Designing an antibody against a ferredoxin-type domain

The target is the 2Fe-2S ferredoxin-type domain of the anthranilate 1,2-dioxygenase electron transfer component from Acinetobacter baylyi.

Target sequence (residues unprefixed): HSVALNFADGKTFFIAVQEDELLLDAAVRQGINLPLDCREGVCGTCQGTCETGIYEQEYVDEDALSERDLAKRKMLACQTRVKSNAAFYFDHHS

Starting antibody Fv (heavy chain H:, light chain L:, each numbered sequentially): VH: QVQLQQSGPGLVKPSQTLSLTCAISGDSISSILSRWNWIRQSPSRGLEWLGRIQYRLEWVNDYALSVKSRITINPDTSKNQFSLQLNSVTPEDTAVYYCARGHLRSGYGFDIWGQGTLVTVSS VL: DIQMTQSPSSLSASVGDRVTITCRASQTISRLLAWYQQKPGKAPKLLIYAASKLQSGVPSRFSGSGSGTDFTLTISSLQPEDFATYYCQQSRRGYTFGQGTKVEIK

Predicted starting complex, target first:
Amino acid sequence: HSVALNFADGKTFFIAVQEDELLLDAAVRQGINLPLDCREGVCGTCQGTCETGIYEQEYVDEDALSERDLAKRKMLACQTRVKSNAAFYFDHHS
Amino acid sequence: QVQLQQSGPGLVKPSQTLSLTCAISGDSISSILSRWNWIRQSPSRGLEWLGRIQYRLEWVNDYALSVKSRITINPDTSKNQFSLQLNSVTPEDTAVYYCARGHLRSGYGFDIWGQGTLVTVSS
Amino acid sequence: DIQMTQSPSSLSASVGDRVTITCRASQTISRLLAWYQQKPGKAPKLLIYAASKLQSGVPSRFSGSGSGTDFTLTISSLQPEDFATYYCQQSRRGYTFGQGTKVEIK
């Protein structure tokens, strides 16, 4: 899948993400550094928002993203797999 | 508080379709936190995941390769239920069938199970 | 498919014993492993998810460890209600269960 990563500084990167690949891992192997801390779905540091596309997540602790956050399509890049071409926004400078 | 109640016939003739229903209480079939699964268990094959359905802007199905050509899982949102249909059954499909919830807060581990239904495929 | 092999297939133990069950995946599954307990005539019960995270309501004597291909479920002090069959399950690619480990009274 083709995935756009949009950042708060206005930059956009396009990466290839395999369907069984975590978004964070795909970004790292293609030279895009995303904020991270735990990689385990508990800290919320790799948080972004899915702007378009279909995604799923492996595990997200309630303290990292609430049900309201999930309904607004917030996600953790360290836990996210894409099921279509997608675009994500990260409120960080690239 | 979340419960899964299974229903459907326990005896099916070879070549016919196995049909089961799982009713959900205490959660919504369209919850963005939940996945709805069918699993079966037999002495010869052990525990075997068959497939799941989930609502993520649209209904998304995933099926085990071993049954993909024969299986259908459908939601019924008005009744808060989901179904299993397995076509062209043989005696090898004899098993206890379970529905189960996978929940995001439990890493989509199967945290709630139905009571199980023994389905025997025999003439 | 990813095959899951449990060891041992059965064991006998006494109340108070430390019990260790292992599960091996045919290829890496990272930490995408769950453990279940099943008693005769009942559905499985989730104990551990993500290799080491304890499911709500599960006693703290249960613990899980491992990553990659080798995983362990430990019961630190076996209780009478812990005599059951235990299954591991991977979720990296589809879902595959181990064949089970029966824990019996010595």

All structures here are predicted, and every verdict on binding is computed from them rather than measured.

Q: The starting design is the first incumbent. What does H:Tyr108→Arg + L:Leu32→Tyr do to it? H:Tyr108, in CDR-H3, grazes target Gln57 and Glu58, while L:Leu32, in CDR-L1, packs against Glu58.

A: The modelled interface deteriorates sharply, leaving no reliable pose. Crowding around Glu58 is possible, but neither substitution can be singled out.

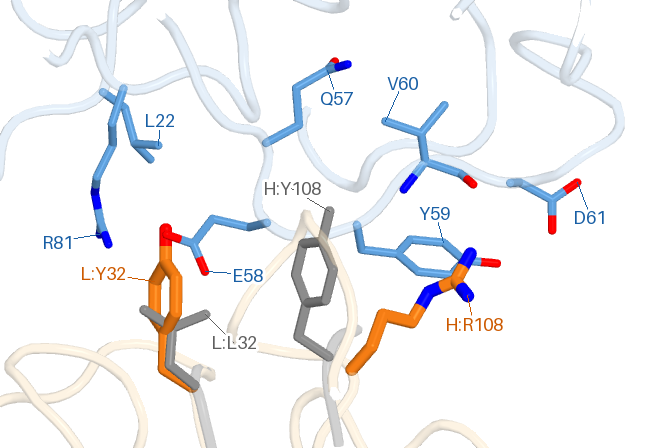
L:Leu32→Tyr and H:Tyr108→Arg overlaid on the earlier pose near Gln57 and Glu58, with old side chains gray, new ones orange and target residues blue. Here and below, any dashes link polar atoms that lie close in one sampled model; some don't hold up in repeat predictions, and the text doesn't count them.

Q: What about H:Arg105→Ile + L:Arg92→His? In CDR-H3, H:Arg105 hydrogen-bonds to the backbone of Val60, Asp61 and Leu65 and rests on Glu62. L:Arg92, in CDR-L3, sits near the like-charged Arg81.

A: The modelled interface deteriorates, and the antibody's placement becomes uncertain. Isoleucine's side chain cannot donate hydrogen bonds, a plausible cause.

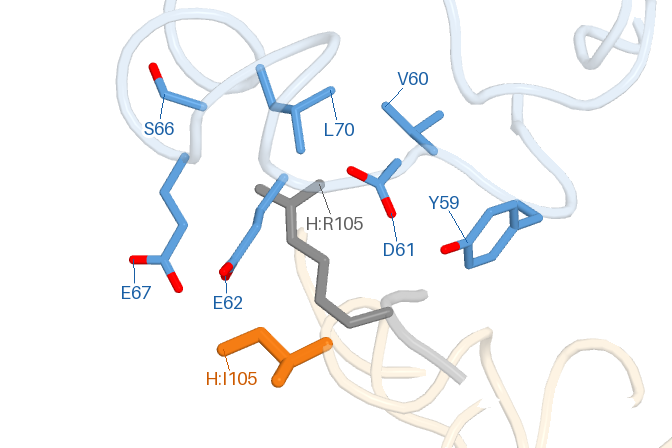
H:Arg105→Ile beside Val60, Asp61 and Glu62.

Q: H:Gln54, in CDR-H2, hydrogen-bonds to Glu56, and framework residue L:Tyr49 packs on Tyr59. How does H:Gln54→Arg + L:Tyr49→Trp fare?

A: A large deterioration leaves the modelled interface without a trustworthy pose. Arginine could pair with Glu56, but both replacements are bigger and may not fit.

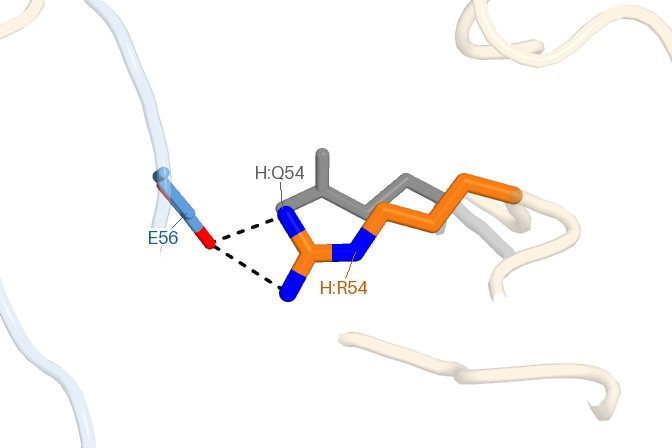
H:Gln54→Arg beside Glu56.

Q: What follows from H:Arg105→Lys + L:Leu32→Tyr, which alters the backbone-bonding arginine and the leucine on Glu58?

A: The modelled interface deteriorates, with no dependable pose. Lysine keeps the charge but lacks arginine's broad hydrogen-bonding group, though the tyrosine could equally be responsible.

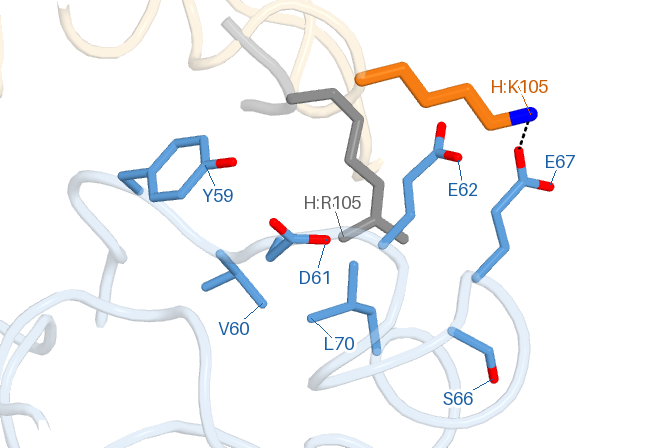
H:Arg105→Lys near Val60, Asp61 and Glu62.

Q: And H:Ile32→Asn + H:Arg105→Lys? Besides that same arginine, this replaces a CDR-H1 isoleucine lying against Leu70 and Ala71.

A: Again the modelled interface deteriorates and the pose is unresolved. Charge alone may be insufficient at H:105, and polar asparagine probably suits the hydrophobic patch poorly.

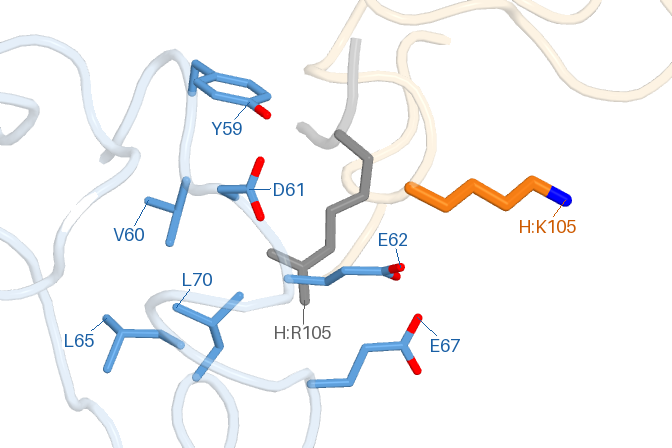
H:Arg105→Lys with Val60, Asp61, Glu62 and Leu65.

Q: H:Arg35, in CDR-H1, forms a salt bridge with Glu56, while H:Ser106, in CDR-H3, has no steady contact. What comes of H:Arg35→Lys + H:Ser106→Asp?

A: The modelled interface deteriorates, and no convincing pose emerges. This acidic target surface may repel the added aspartate.

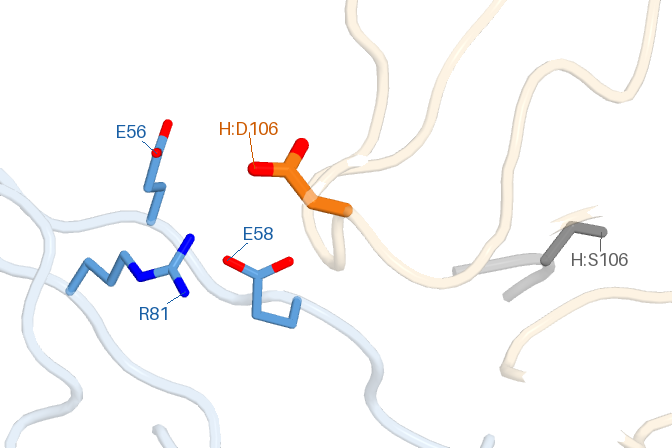
H:Ser106→Asp overlaid on the earlier pose near Glu56, Glu58 and Arg81.

Q: How does H:Leu57→Met + H:Tyr108→Phe compare? The CDR-H2 leucine packs on Arg73, and the tyrosine brushes Gln57 and Glu58.

A: The modelled interface holds level, so the incumbent stays. Methionine still meets Arg73, and phenylalanine packs on Gln57 and Glu58, suggesting the hydroxyl is dispensable. H:Arg35 gains a salt bridge to Glu58, while H:Arg105 loses its bond to Asp61.

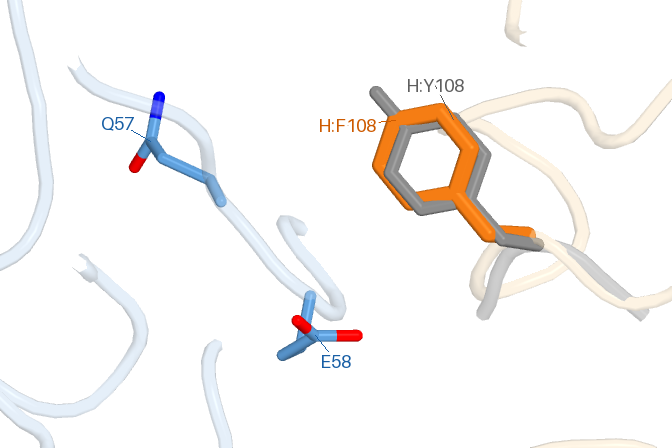
H:Tyr108→Phe beside Gln57 and Glu58.

Q: Neither H:Ser34 in CDR-H1 nor H:His103 in CDR-H3 steadily touches the target. What does H:Ser34→Ala + H:His103→Ser do?

A: It leaves the modelled interface about as good as before. Neither new residue makes steady contact, which probably explains the tolerance, although H:Arg105 again releases Asp61.

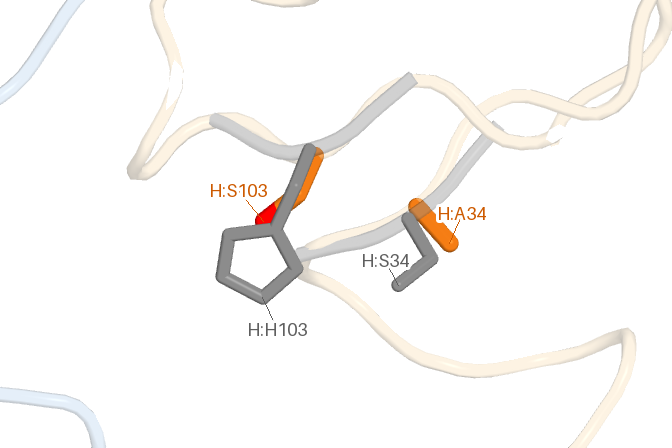
H:Ser34→Ala and H:His103→Ser, with no target residue close enough to draw.

Q: What happens with H:Gly107→Trp + H:Tyr108→Arg? In CDR-H3, the glycine skims Glu58 and Tyr59, and the tyrosine skims Gln57 and Glu58.

A: Overall the modelled interface is no better or worse, though the pose shifts. Tryptophan bonds to the Glu58 backbone and packs on Tyr59, and arginine pairs with Glu62. These gains may be offset as H:Ile32 leaves Leu70 and H:Leu104 leaves Gln57 and Tyr59. The incumbent remains.

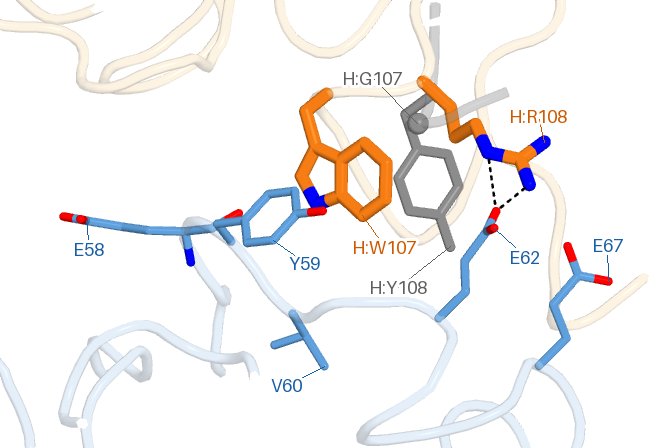
H:Gly107→Trp and H:Tyr108→Arg near Glu58, Tyr59 and Glu62, with the old binder overlaid on the new pose.

Q: What of H:Ser106→Leu + L:Arg92→Leu, replacing a serine without steady contacts and the arginine near Arg81?

A: The modelled interface neither improves nor deteriorates appreciably. H:Leu106 grazes Tyr59, and the L:Leu92 backbone hydrogen-bonds to Arg81. Removing the like charge brings no evident benefit in this pairing, and the incumbent stands.

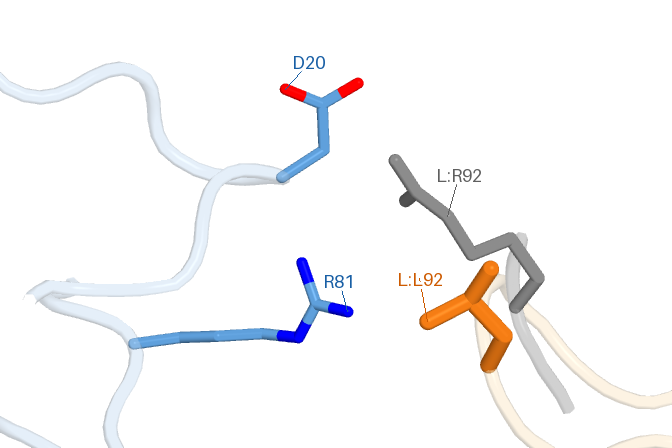
L:Arg92→Leu near Asp20 and Arg81.

Q: H:Arg56 in CDR-H2 and L:Ser30 in CDR-L1 both lack steady contacts. Where does H:Arg56→Gln + L:Ser30→Arg lead?

A: The modelled interface improves, and this variant becomes the incumbent. H:Gln56 packs on Ile54 and Tyr55 and hydrogen-bonds to Arg73 and the Tyr55 backbone. L:Arg30 bridges to Glu58, packs on Leu22 and bonds to the Asp20 backbone, despite nearby Arg81. L:Arg31 loses its salt bridge with Glu40. Moving positive charge from near Arg73 toward acidic residues plausibly helps, though the credit cannot be divided.

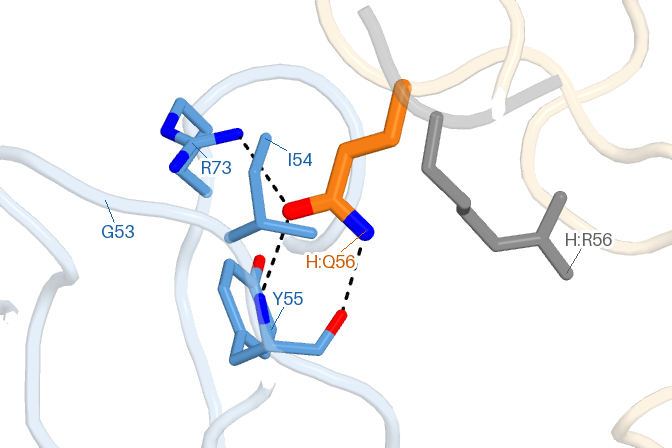
H:Arg56→Gln with Ile54, Tyr55 and Arg73.

Q: How does the new incumbent respond to H:Leu33→Gly + L:Tyr49→Ala? The CDR-H1 leucine packs on Glu67, and the tyrosine on Tyr59.

A: The modelled interface deteriorates. Neither small residue keeps a steady contact, and H:Gln56 loses its bond to Arg73. New polar links, including H:Arg105 to Glu67 and L:Lys53 to Tyr59, apparently cannot replace the packing.

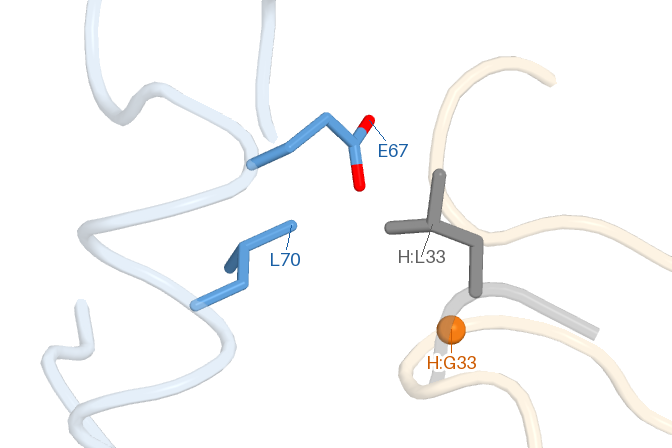
H:Leu33→Gly beside Glu67 and Leu70.

Q: What is the effect of H:Gln56→Asn + H:Gly109→Ala? The glutamine engages Ile54, Tyr55 and Arg73, while the CDR-H3 glycine has no steady partner.

A: Here the modelled interface improves, and both substitutions enter the incumbent. Asparagine keeps only the Tyr55 backbone bond, and alanine makes no steady contact. H:Gln54 regains its bond to Glu56, while salt bridges from H:Arg52 to Glu56 and H:Asp62 to Lys83 disappear. The contacts do not clearly explain the gain, though alanine may stiffen the loop.

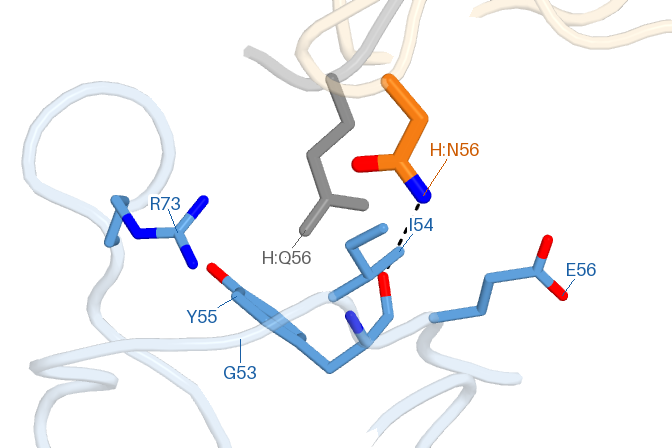
H:Gln56→Asn near Ile54, Tyr55 and Arg73.

Q: H:Asn56 bonds to the Tyr55 backbone, and L:Arg92 now forms a salt bridge with Asp20. What does H:Asn56→Val + L:Arg92→Tyr bring?

A: The modelled interface deteriorates badly. Valine only packs on Ile54, and the tyrosine's backbone bonds to Arg81. Losing the original polar links together is the likely cost.

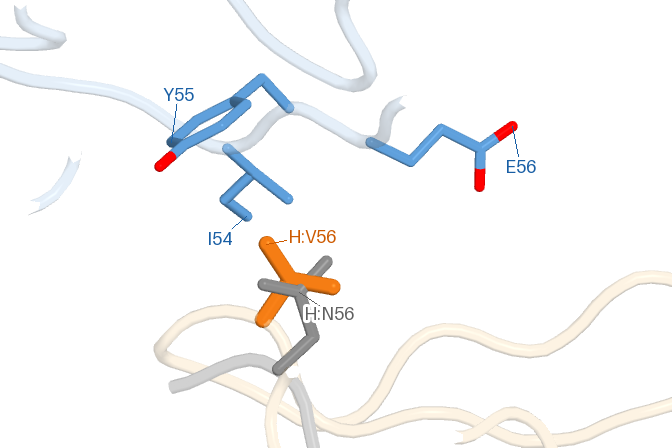
H:Asn56→Val beside Ile54, Tyr55 and Glu56.

Q: How about H:Leu33→Val + H:Arg35→Lys? The leucine rests on Glu67, and the arginine pairs with Glu56 close to Arg81.

A: The modelled interface is about even with the incumbent's, and the variant is not adopted. Valine lightly touches Glu67 and Leu70, and lysine preserves the salt bridge. This hints that aspartate was the greater problem when H:Lys35 accompanied H:Asp106.

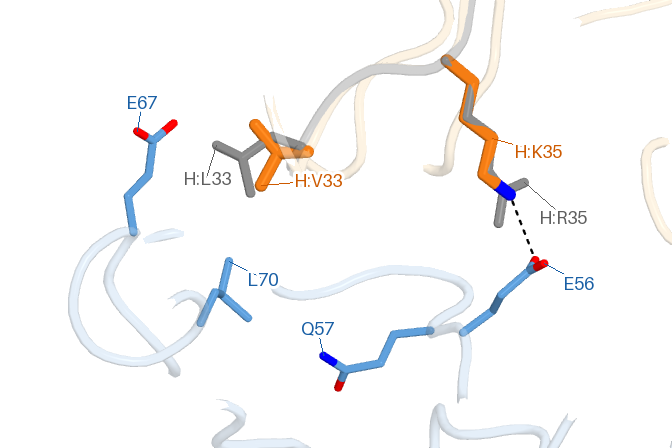
H:Arg35→Lys and H:Leu33→Val near Glu56, Glu67 and Leu70.

Q: What results from H:Gly107→Pro + L:Arg30→Ser? The glycine skims Glu58 and Tyr59, while the arginine packs on Leu22 and pairs with Glu58 near Arg81.

A: The modelled interface deteriorates steeply, and no credible pose remains. Serine is probably too short to replace those contacts, and proline may distort CDR-H3.

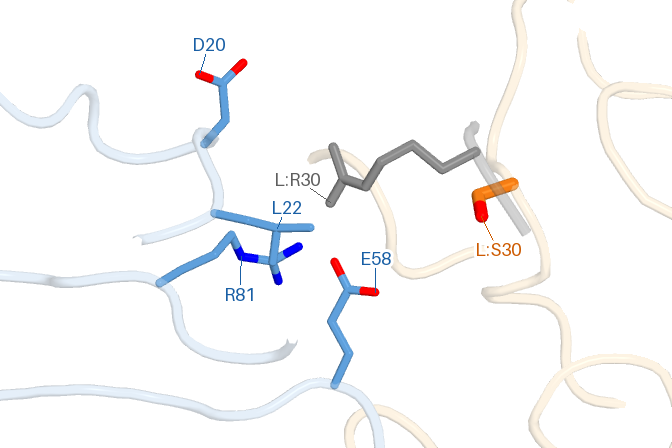
L:Arg30→Ser among Asp20, Leu22, Glu58 and Arg81.

Q: H:Leu57 now only brushes Gly53, Ile54 and Arg73, as H:Tyr108 does Gln57 and Glu58. What does H:Leu57→Gln + H:Tyr108→Thr do?

A: It makes the modelled interface deteriorate greatly. Glutamine hydrogen-bonds to Arg73, threonine bonds backbone to backbone with Glu58, and the H:Arg52 and H:Asp62 salt bridges return. However, H:Ile32 loses Ala71, H:Leu33 loses Glu67 and H:Arg35 loses Glu56, which probably outweighs the gains.

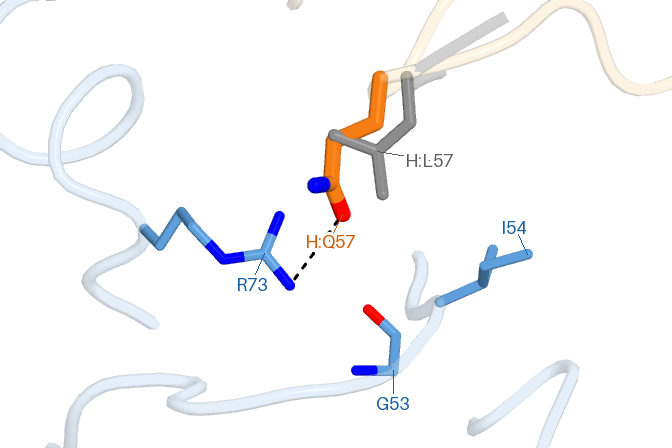
H:Leu57→Gln beside Gly53, Ile54 and Arg73.

The best design overall carries H:Arg56→Asn + H:Gly109→Ala + L:Ser30→Arg. Its modelled interface is confidently predicted and greatly improved over the start.

Final sequence: VH: QVQLQQSGPGLVKPSQTLSLTCAISGDSISSILSRWNWIRQSPSRGLEWLGRIQYNLEWVNDYALSVKSRITINPDTSKNQFSLQLNSVTPEDTAVYYCARGHLRSGYAFDIWGQGTLVTVSS VL: DIQMTQSPSSLSASVGDRVTITCRASQTIRRLLAWYQQKPGKAPKLLIYAASKLQSGVPSRFSGSGSGTDFTLTISSLQPEDFATYYCQQSRRGYTFGQGTKVEIK

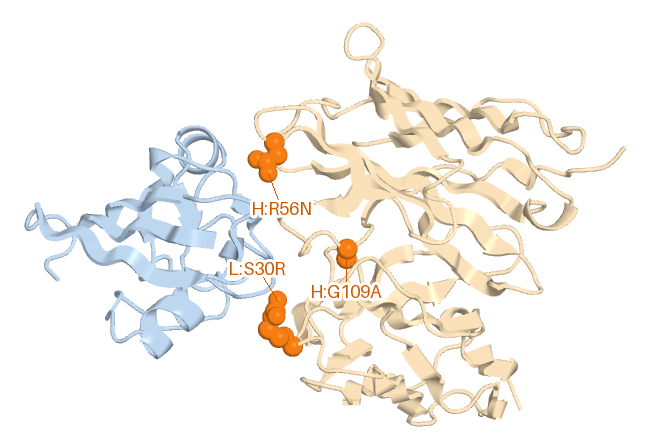
The final complex, with the target pale blue, the binder pale orange and side chains that differ from the start as orange spheres.

What does this target want? Since substitutions came in pairs, each preference is an inference. The predictions favor positive side chains facing its acidic residues: arginine at L:30 for Glu58, arginine at L:92 and L:93 for Asp20, and arginine or lysine at H:35 for Glu56. They also favor arginine at H:105 to bond with the backbone of Val60, Asp61 and Leu65, and neutral amides at H:54 for Glu56 and H:56 for the Tyr55 backbone.

Packing supplies the rest: H:Ile32 on Leu70 and Ala71, an aliphatic H:33 by Glu67, H:Leu104 across Gln57, Tyr59, Val60 and Leu70, L:Leu32 on Glu58, and L:Tyr49 and L:Lys53 on Tyr59.

The predictions discourage replacing H:Arg105, adding negative charge at H:106, placing tyrosine at L:32 or proline at H:107, stripping away packing side chains, and gaining new polar bonds at the expense of CDR-H1's contacts.